User: What chemical problem does this site on the MaoC-like domain-containing protein pose for a 91-residue minibinder?

Target: MEYLEDQEEKRIQALEPGDKFTTRWGTMSEGMIDSFVRLLGLDHPLFLSDEYAKKLGFKSRVSTGILTFGYMMGLLYKAGLLRDGIYMGTDKCTHRLPVFPGDMIRGEIELLDKRVTSKGDRIVVHYHWQVRNQNDEIVSDGINTCMFPATW

Starting binder: KKKRQSGFNELFFLGGDEADLKAFAKAYEVFEEIKNKVSDPDELARLLAEASDELVAEFAEEFDEESTAEYREDLDEMAEFYKAMLEEAQR

A model of the two together, with the target as the first chain:
Amino acid sequence: MEYLEDQEEKRIQALEPGDKFTTRWGTMSEGMIDSFVRLLGLDHPLFLSDEYAKKLGFKSRVSTGILTFGYMMGLLYKAGLLRDGIYMGTDKCTHRLPVFPGDMIRGEIELLDKRVTSKGDRIVVHYHWQVRNQNDEIVSDGINTCMFPATW
Amino acid sequence: KKKRQSGFNELFFLGGDEADLKAFAKAYEVFEEIKNKVSDPDELARLLAEASDELVAEFAEEFDEESTAEYREDLDEMAEFYKAMLEEAQR
Repeated sequence: MEYLEDQEEKRIQALEPGDKFTTRWGTMSEGMIDSFVRLLGLDHPLFLSDEYAKKLGFKSRVSTGILTFGYMMGLLYKAGLLRDGIYMGTDKCTHRLPVFPGDMIRGEIELLDKRVTSKGDRIVVHYHWQVRNQNDEIVSDGINTCMFPATW
Repeated sequence: KKKRQSGFNELFFLGGDEADLKAFAKAYEVFEEIKNKVSDPDELARLLAEASDELVAEFAEEFDEESTAEYREDLDEMAEFYKAMLEEAQR
């Protein structure tokens, strides 16, 4: 049930500093990893070969952190959180724990601050994001800077 | 003796050296096993510190002193991270 609940659309302009937002779950599938890694040529065998990963002591191959971050951003986007936004960058992007094929992930963000630009037409935000797996472990985290229209 | 190339937080973006990945995989397996058996954060911290001592001793057989010190620092950070996640889950 939890994995299949609809997500209400939410704009980041509606949040105040200290507010949190949590996405729905996504599945990190075998096909998603294969497609992403091959499209970008990020073919380190850790990302493609169960045999290689198992010899190193992992239970299977793992996702690259690049995909984990991108998928989390997609979940935020589908929730409407990032509508009309300009992504300005990520600080302290850290990939802490492996994400295996078949894992469920979701994003949680906390708004750190929100300020209006000098012209008054835009809002600049900083938010801390965490990617969590089905065991509620934080597998990746970082801080994003984005800019949005002040009128939403 | 070998020199460590990457720390724990540098292994999953583009991949890493095999020896570094093996060392992470061992620590991860041990830490996950302990975490799944313990519900008290102070007990978790104690058991992870004990496990870290054993992991460092094994690592030092193959890696130089500087690399071993870096590995210990990563294990300490990982242990604090696991403790913090357990504390958060109980609040």

Expert: The binder must cover hydrophobic side chains, including the target's L46, L56, F58, L97 and P98, while accommodating exposed loop backbone and charges such as R96, R132 and E137. All structures and outcomes here are computed, so they are plausible but untested.

User: The binder's L21 rests against the target's L46, L56 and F58. Would L21I improve it?

Expert: Probably not; predicted binding is worse. Isoleucine reaches the same residues, but the binder's F12 loses target L46. Branching nearer the backbone may disturb the fit.

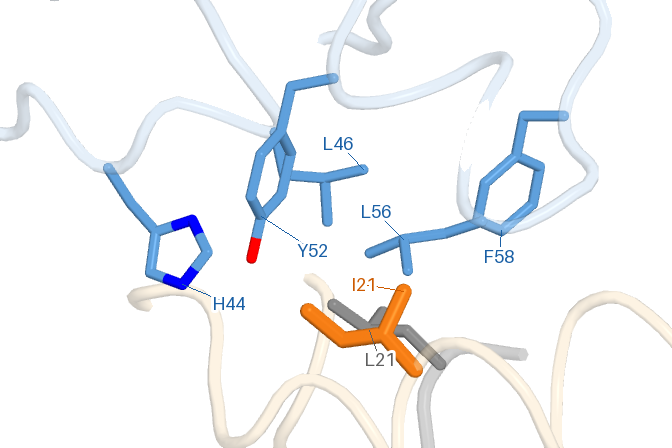
L21I beside target L46, L56 and F58, with the old side chain gray, the new one orange and target residues blue. Only one of the repeated predictions is pictured each time, with dashes for its possible hydrogen bonds; some don't hold up in repeat predictions, and the text doesn't count them.

User: Binder F13 touches target T64, I66 and H95; A25 meets G57 and F58; Y28 covers L97, P98 and F100; M78 grazes L97. What happens to affinity with F13Y/A25S/Y28I/M78L?

Expert: Predicted affinity falls sharply. S25 hydrogen-bonds to the target's L56 backbone, but Y13 loses H95 and I28 hardly reaches the target. Losing that aromatic cover may matter, though no substitution is isolated.

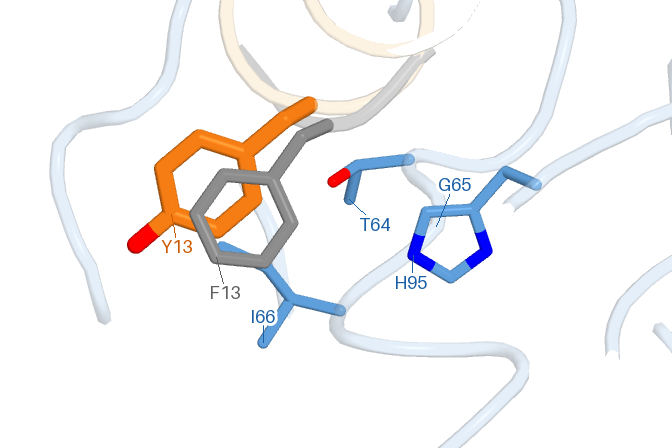
F13Y near target T64, G65, I66 and H95.

User: Binder L11 brushes target L46, E18 hydrogen-bonds to Y52, L21 meets L46, L56 and F58, and F24 touches F58 and P98. Gain, loss or no change from L11Y/E18A/L21F/F24L?

Expert: A large predicted loss. The variant has no reliable modelled placement, so contacts cannot explain it.

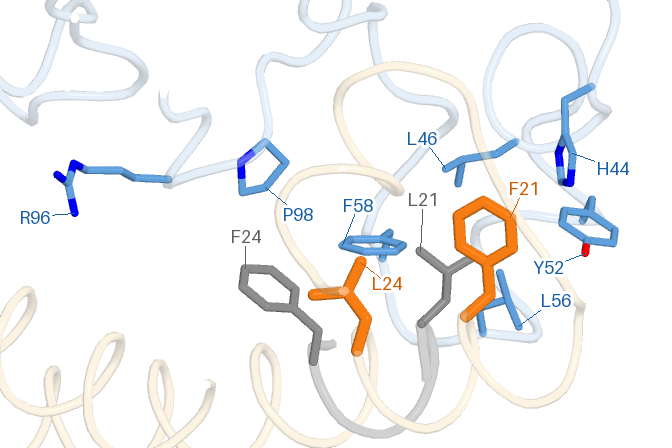
L21F and F24L with target L46, L56, F58 and P98.

User: Binder F13 lies against target I66 and H95, and its backbone hydrogen-bonds to T64. Does F13A make a better or worse binder?

Expert: A better one, by prediction, and it becomes the template. Alanine keeps the T64 bond and I66 contact while giving up H95. A small side chain may let the backbone settle more comfortably.

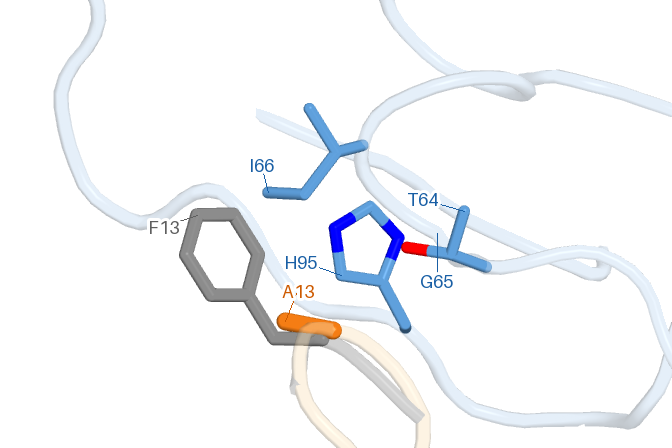
F13A beside target T64, G65, I66 and H95.

User: Would F12W/L21V/Y28F/F81L help? Binder F12 touches target L46, F58 and P98 and bonds to G65's backbone. L21 meets L46, L56 and F58; Y28 covers L97, P98 and F100; F81 touches R96, L97 and I138.

Expert: Probably not; modelled binding is worse. W12 adds a hydrogen bond to the target's R96 backbone, but V21 makes only glancing contact, F28 loses L97 and F100, and L81 keeps only R96. Thinner hydrophobic coverage may outweigh the new bond.

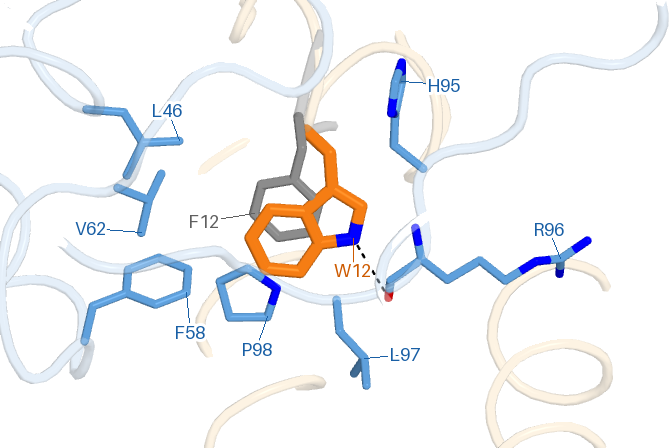
F12W among target F58, H95, R96, L97 and P98.

User: How does affinity respond to L21K/A25L/E77A/F81R? Binder L21 and A25 flank target F58, E77 forms a salt bridge with R96, and F81 touches R96, L97 and I138.

Expert: It is predicted to plunge, and no dependable bound arrangement emerges. Putting charges on hydrophobic surfaces while removing a salt bridge could be responsible, but that is only inference.

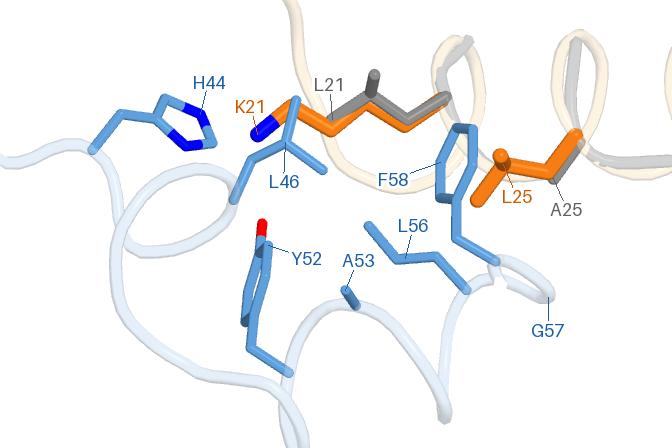
L21K and A25L, laid onto the earlier design's pose, near target L46, L56, G57 and F58.

User: Gain, loss or no change from L21Y alone, where the binder's leucine meets target L46, L56 and F58?

Expert: A predicted loss. Tyrosine keeps all three partners, while binder F81 loses target L97. The contacts explain little, but with isoleucine also worse, leucine's shape seems to suit this spot.

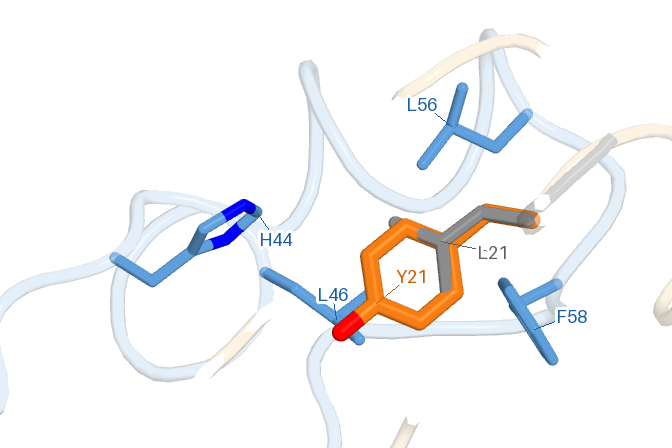
L21Y beside target H44, L46, L56 and F58.

User: Binder L14 only skims target L42, H44 and F47. Is L14G better or worse?

Expert: Far worse, the predictions say. Glycine still skims H44 and F47, but binder F12 loses L46 and F58, and L21 loses F58. Its flexibility may loosen the first helix, unsettling neighboring contacts.

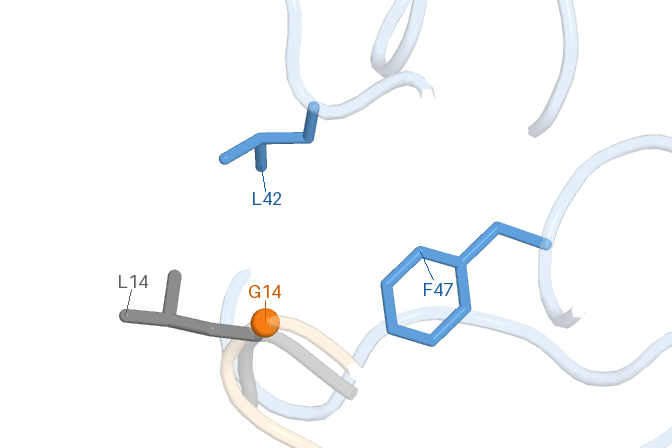
L14G near target L42 and F47.

User: Would F12L/L14Y/G15A/M85E improve things? Binder F12 touches target L46, F58 and P98, L14 and G15 brush H44 and F47, and M85 lies against E137 and I138.

Expert: Probably not; predicted binding looks about the same, so the template stays. L12 lies along target H95 through P98, Y14 reaches I66, A15 meets H44, L46 and F47, and E85 forms a salt bridge with R132. Lost contacts, including binder L21 with target F58, may offset these additions.

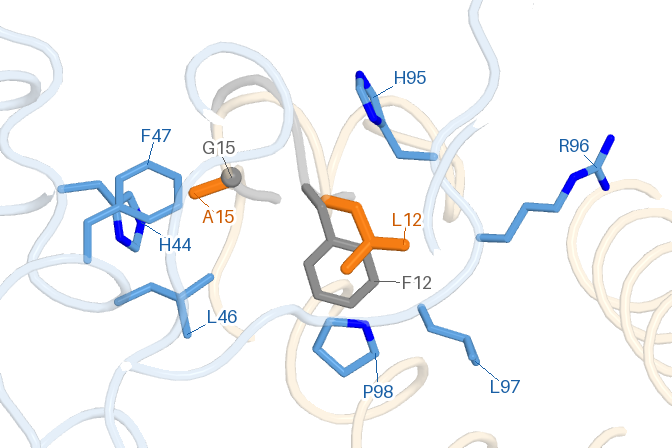
F12L and G15A with target H44, L46, F47 and H95 through P98.

User: Binder A25 sits against target G57 and F58. What does A25I do to affinity?

Expert: Expected affinity drops steeply. Isoleucine keeps both contacts, but binder Y28 loses target F100. A larger side chain probably wedges the second helix away from this close approach.

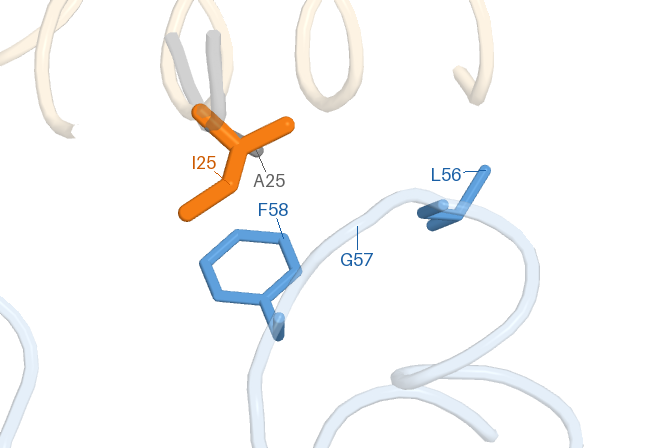
A25I beside target L56, G57 and F58.

User: Binder E29 has no consistent target contact. Gain, loss or no change from E29N?

Expert: A predicted gain, making this the template. Asparagine hydrogen-bonds to the target's G57 backbone. Its amide can donate a hydrogen bond, which glutamate's carboxylate cannot, and that likely helps anchor the helix.

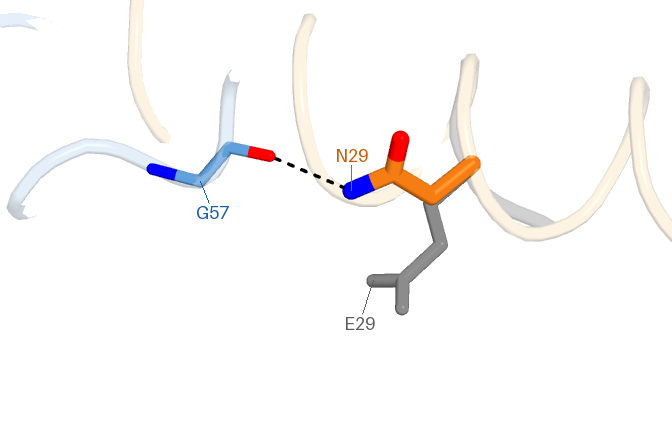
E29N beside target G57.

User: Binder N9 touches target T94; F12 meets L46, F58, V62, H95 and P98; E32 sits near the like-charged E137; F81 touches R96, L97 and I138. Is N9S/F12L/E32Q/F81L better or worse?

Expert: Better in the predictions, and all four enter the template. S9 hydrogen-bonds to the target's H95 backbone, L12 lies along H95 through P98, Q32 hydrogen-bonds to E137, and L81 keeps its partners. Relieving charge repulsion plausibly helps, but no single substitution can take the credit.

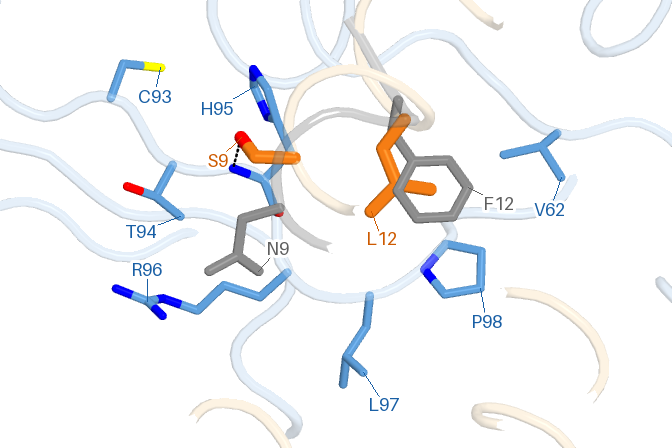
F12L and N9S near target T94 through P98.

User: Binder M85 rests on target E137 and I138. Would M85E make the binder better?

Expert: Probably not; computed binding is essentially unchanged, and M85 stays. Glutamate keeps both contacts and hydrogen-bonds to I138's backbone, but binder L81 loses target L97. These effects may cancel.

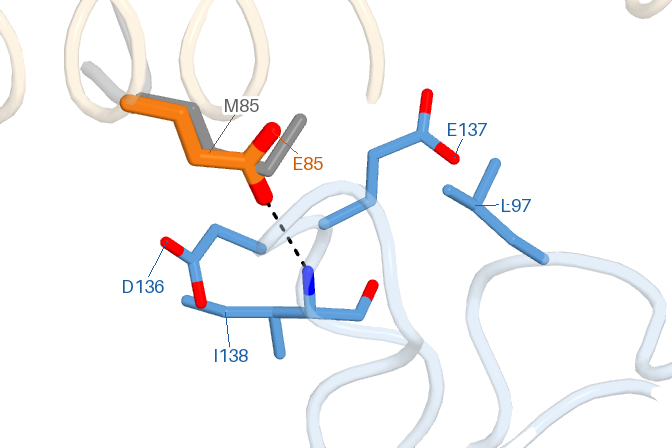
M85E near target L97, D136, E137 and I138.

User: Binder Q32 hydrogen-bonds to target E137. What happens to affinity with Q32M?

Expert: Predicted affinity holds steady, and Q32 stays. Methionine only grazes E137, suggesting that the hydrogen bond is dispensable. Being uncharged may be enough here.

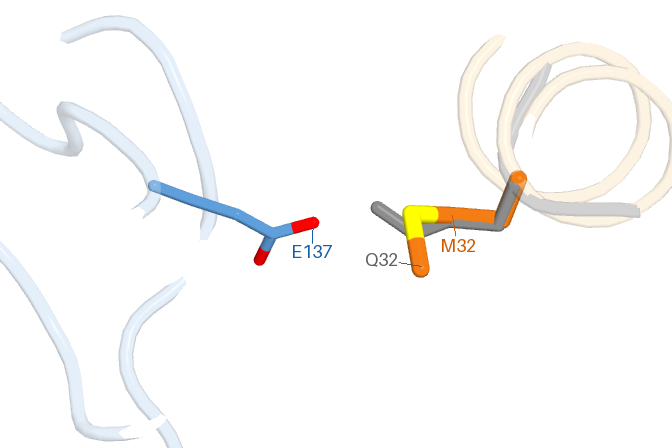
Q32M beside target E137.

User: Binder A13 meets target T64 and I66, A25 meets G57 and F58, Q32 bonds to E137, and E88 pairs with R132 near D136. Gain, loss or no change from A13L/A25W/Q32R/E88W?

Expert: A large predicted loss. L13 adds target G65 and H95, W25 shifts toward P98 and F100, R32 finds no steady partner, and W88 gives up the salt bridge. The binder's N29 hydrogen bond and K35 salt bridge also disappear. Bulk at 25 is a suspect, given A25I, but is not isolated here.

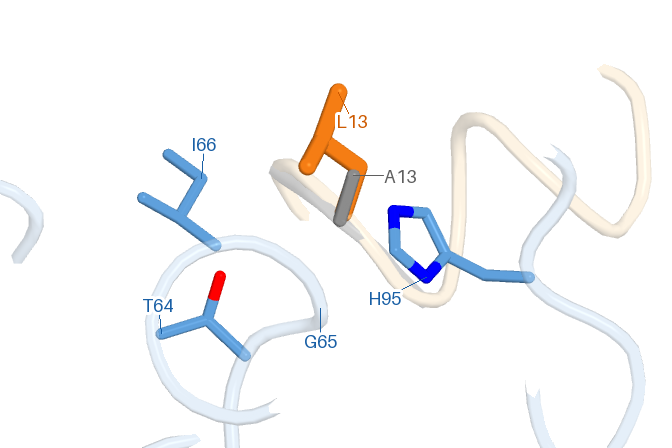
A13L beside target T64, G65, I66 and H95.

User: Which design comes out best?

Expert: The template carrying N9S/F12L/F13A/E29N/E32Q/F81L, predicted to bind far better than the start, with a confidently modelled interface.

Final binder: KKKRQSGFSELLALGGDEADLKAFAKAYNVFQEIKNKVSDPDELARLLAEASDELVAEFAEEFDEESTAEYREDLDEMAELYKAMLEEAQR

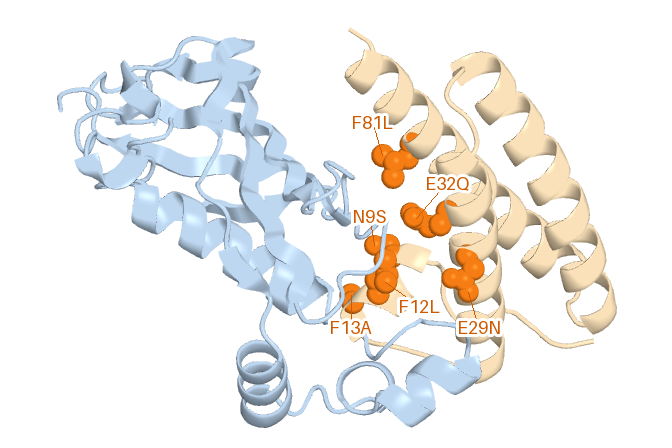
The final complex, with the target pale blue, the binder pale orange and side chains that differ from the start as orange spheres.

User: What does this target want from a binder?

Expert: The predictions favor a close fit to its loop backbone. Binder S9, L12, A13, G16 and N29 hydrogen-bond to target H95, G65, T64, H44 and G57, respectively. Alanine is favored at 13 and 25, and asparagine at 29.

For hydrophobic cover, they favor leucine at 21 against target L56, with binder F24 on F58 and L12, Y28 and L81 around L97, though those last four are never varied alone. At the charged edge, binder K35 and E88 pair with target E137 and R132, while 32 accepts glutamine or methionine and 85 accepts methionine or glutamate.

They disfavor bulk at 25, glycine at 14, isoleucine or tyrosine at 21 and, less certainly, a negative charge at 32.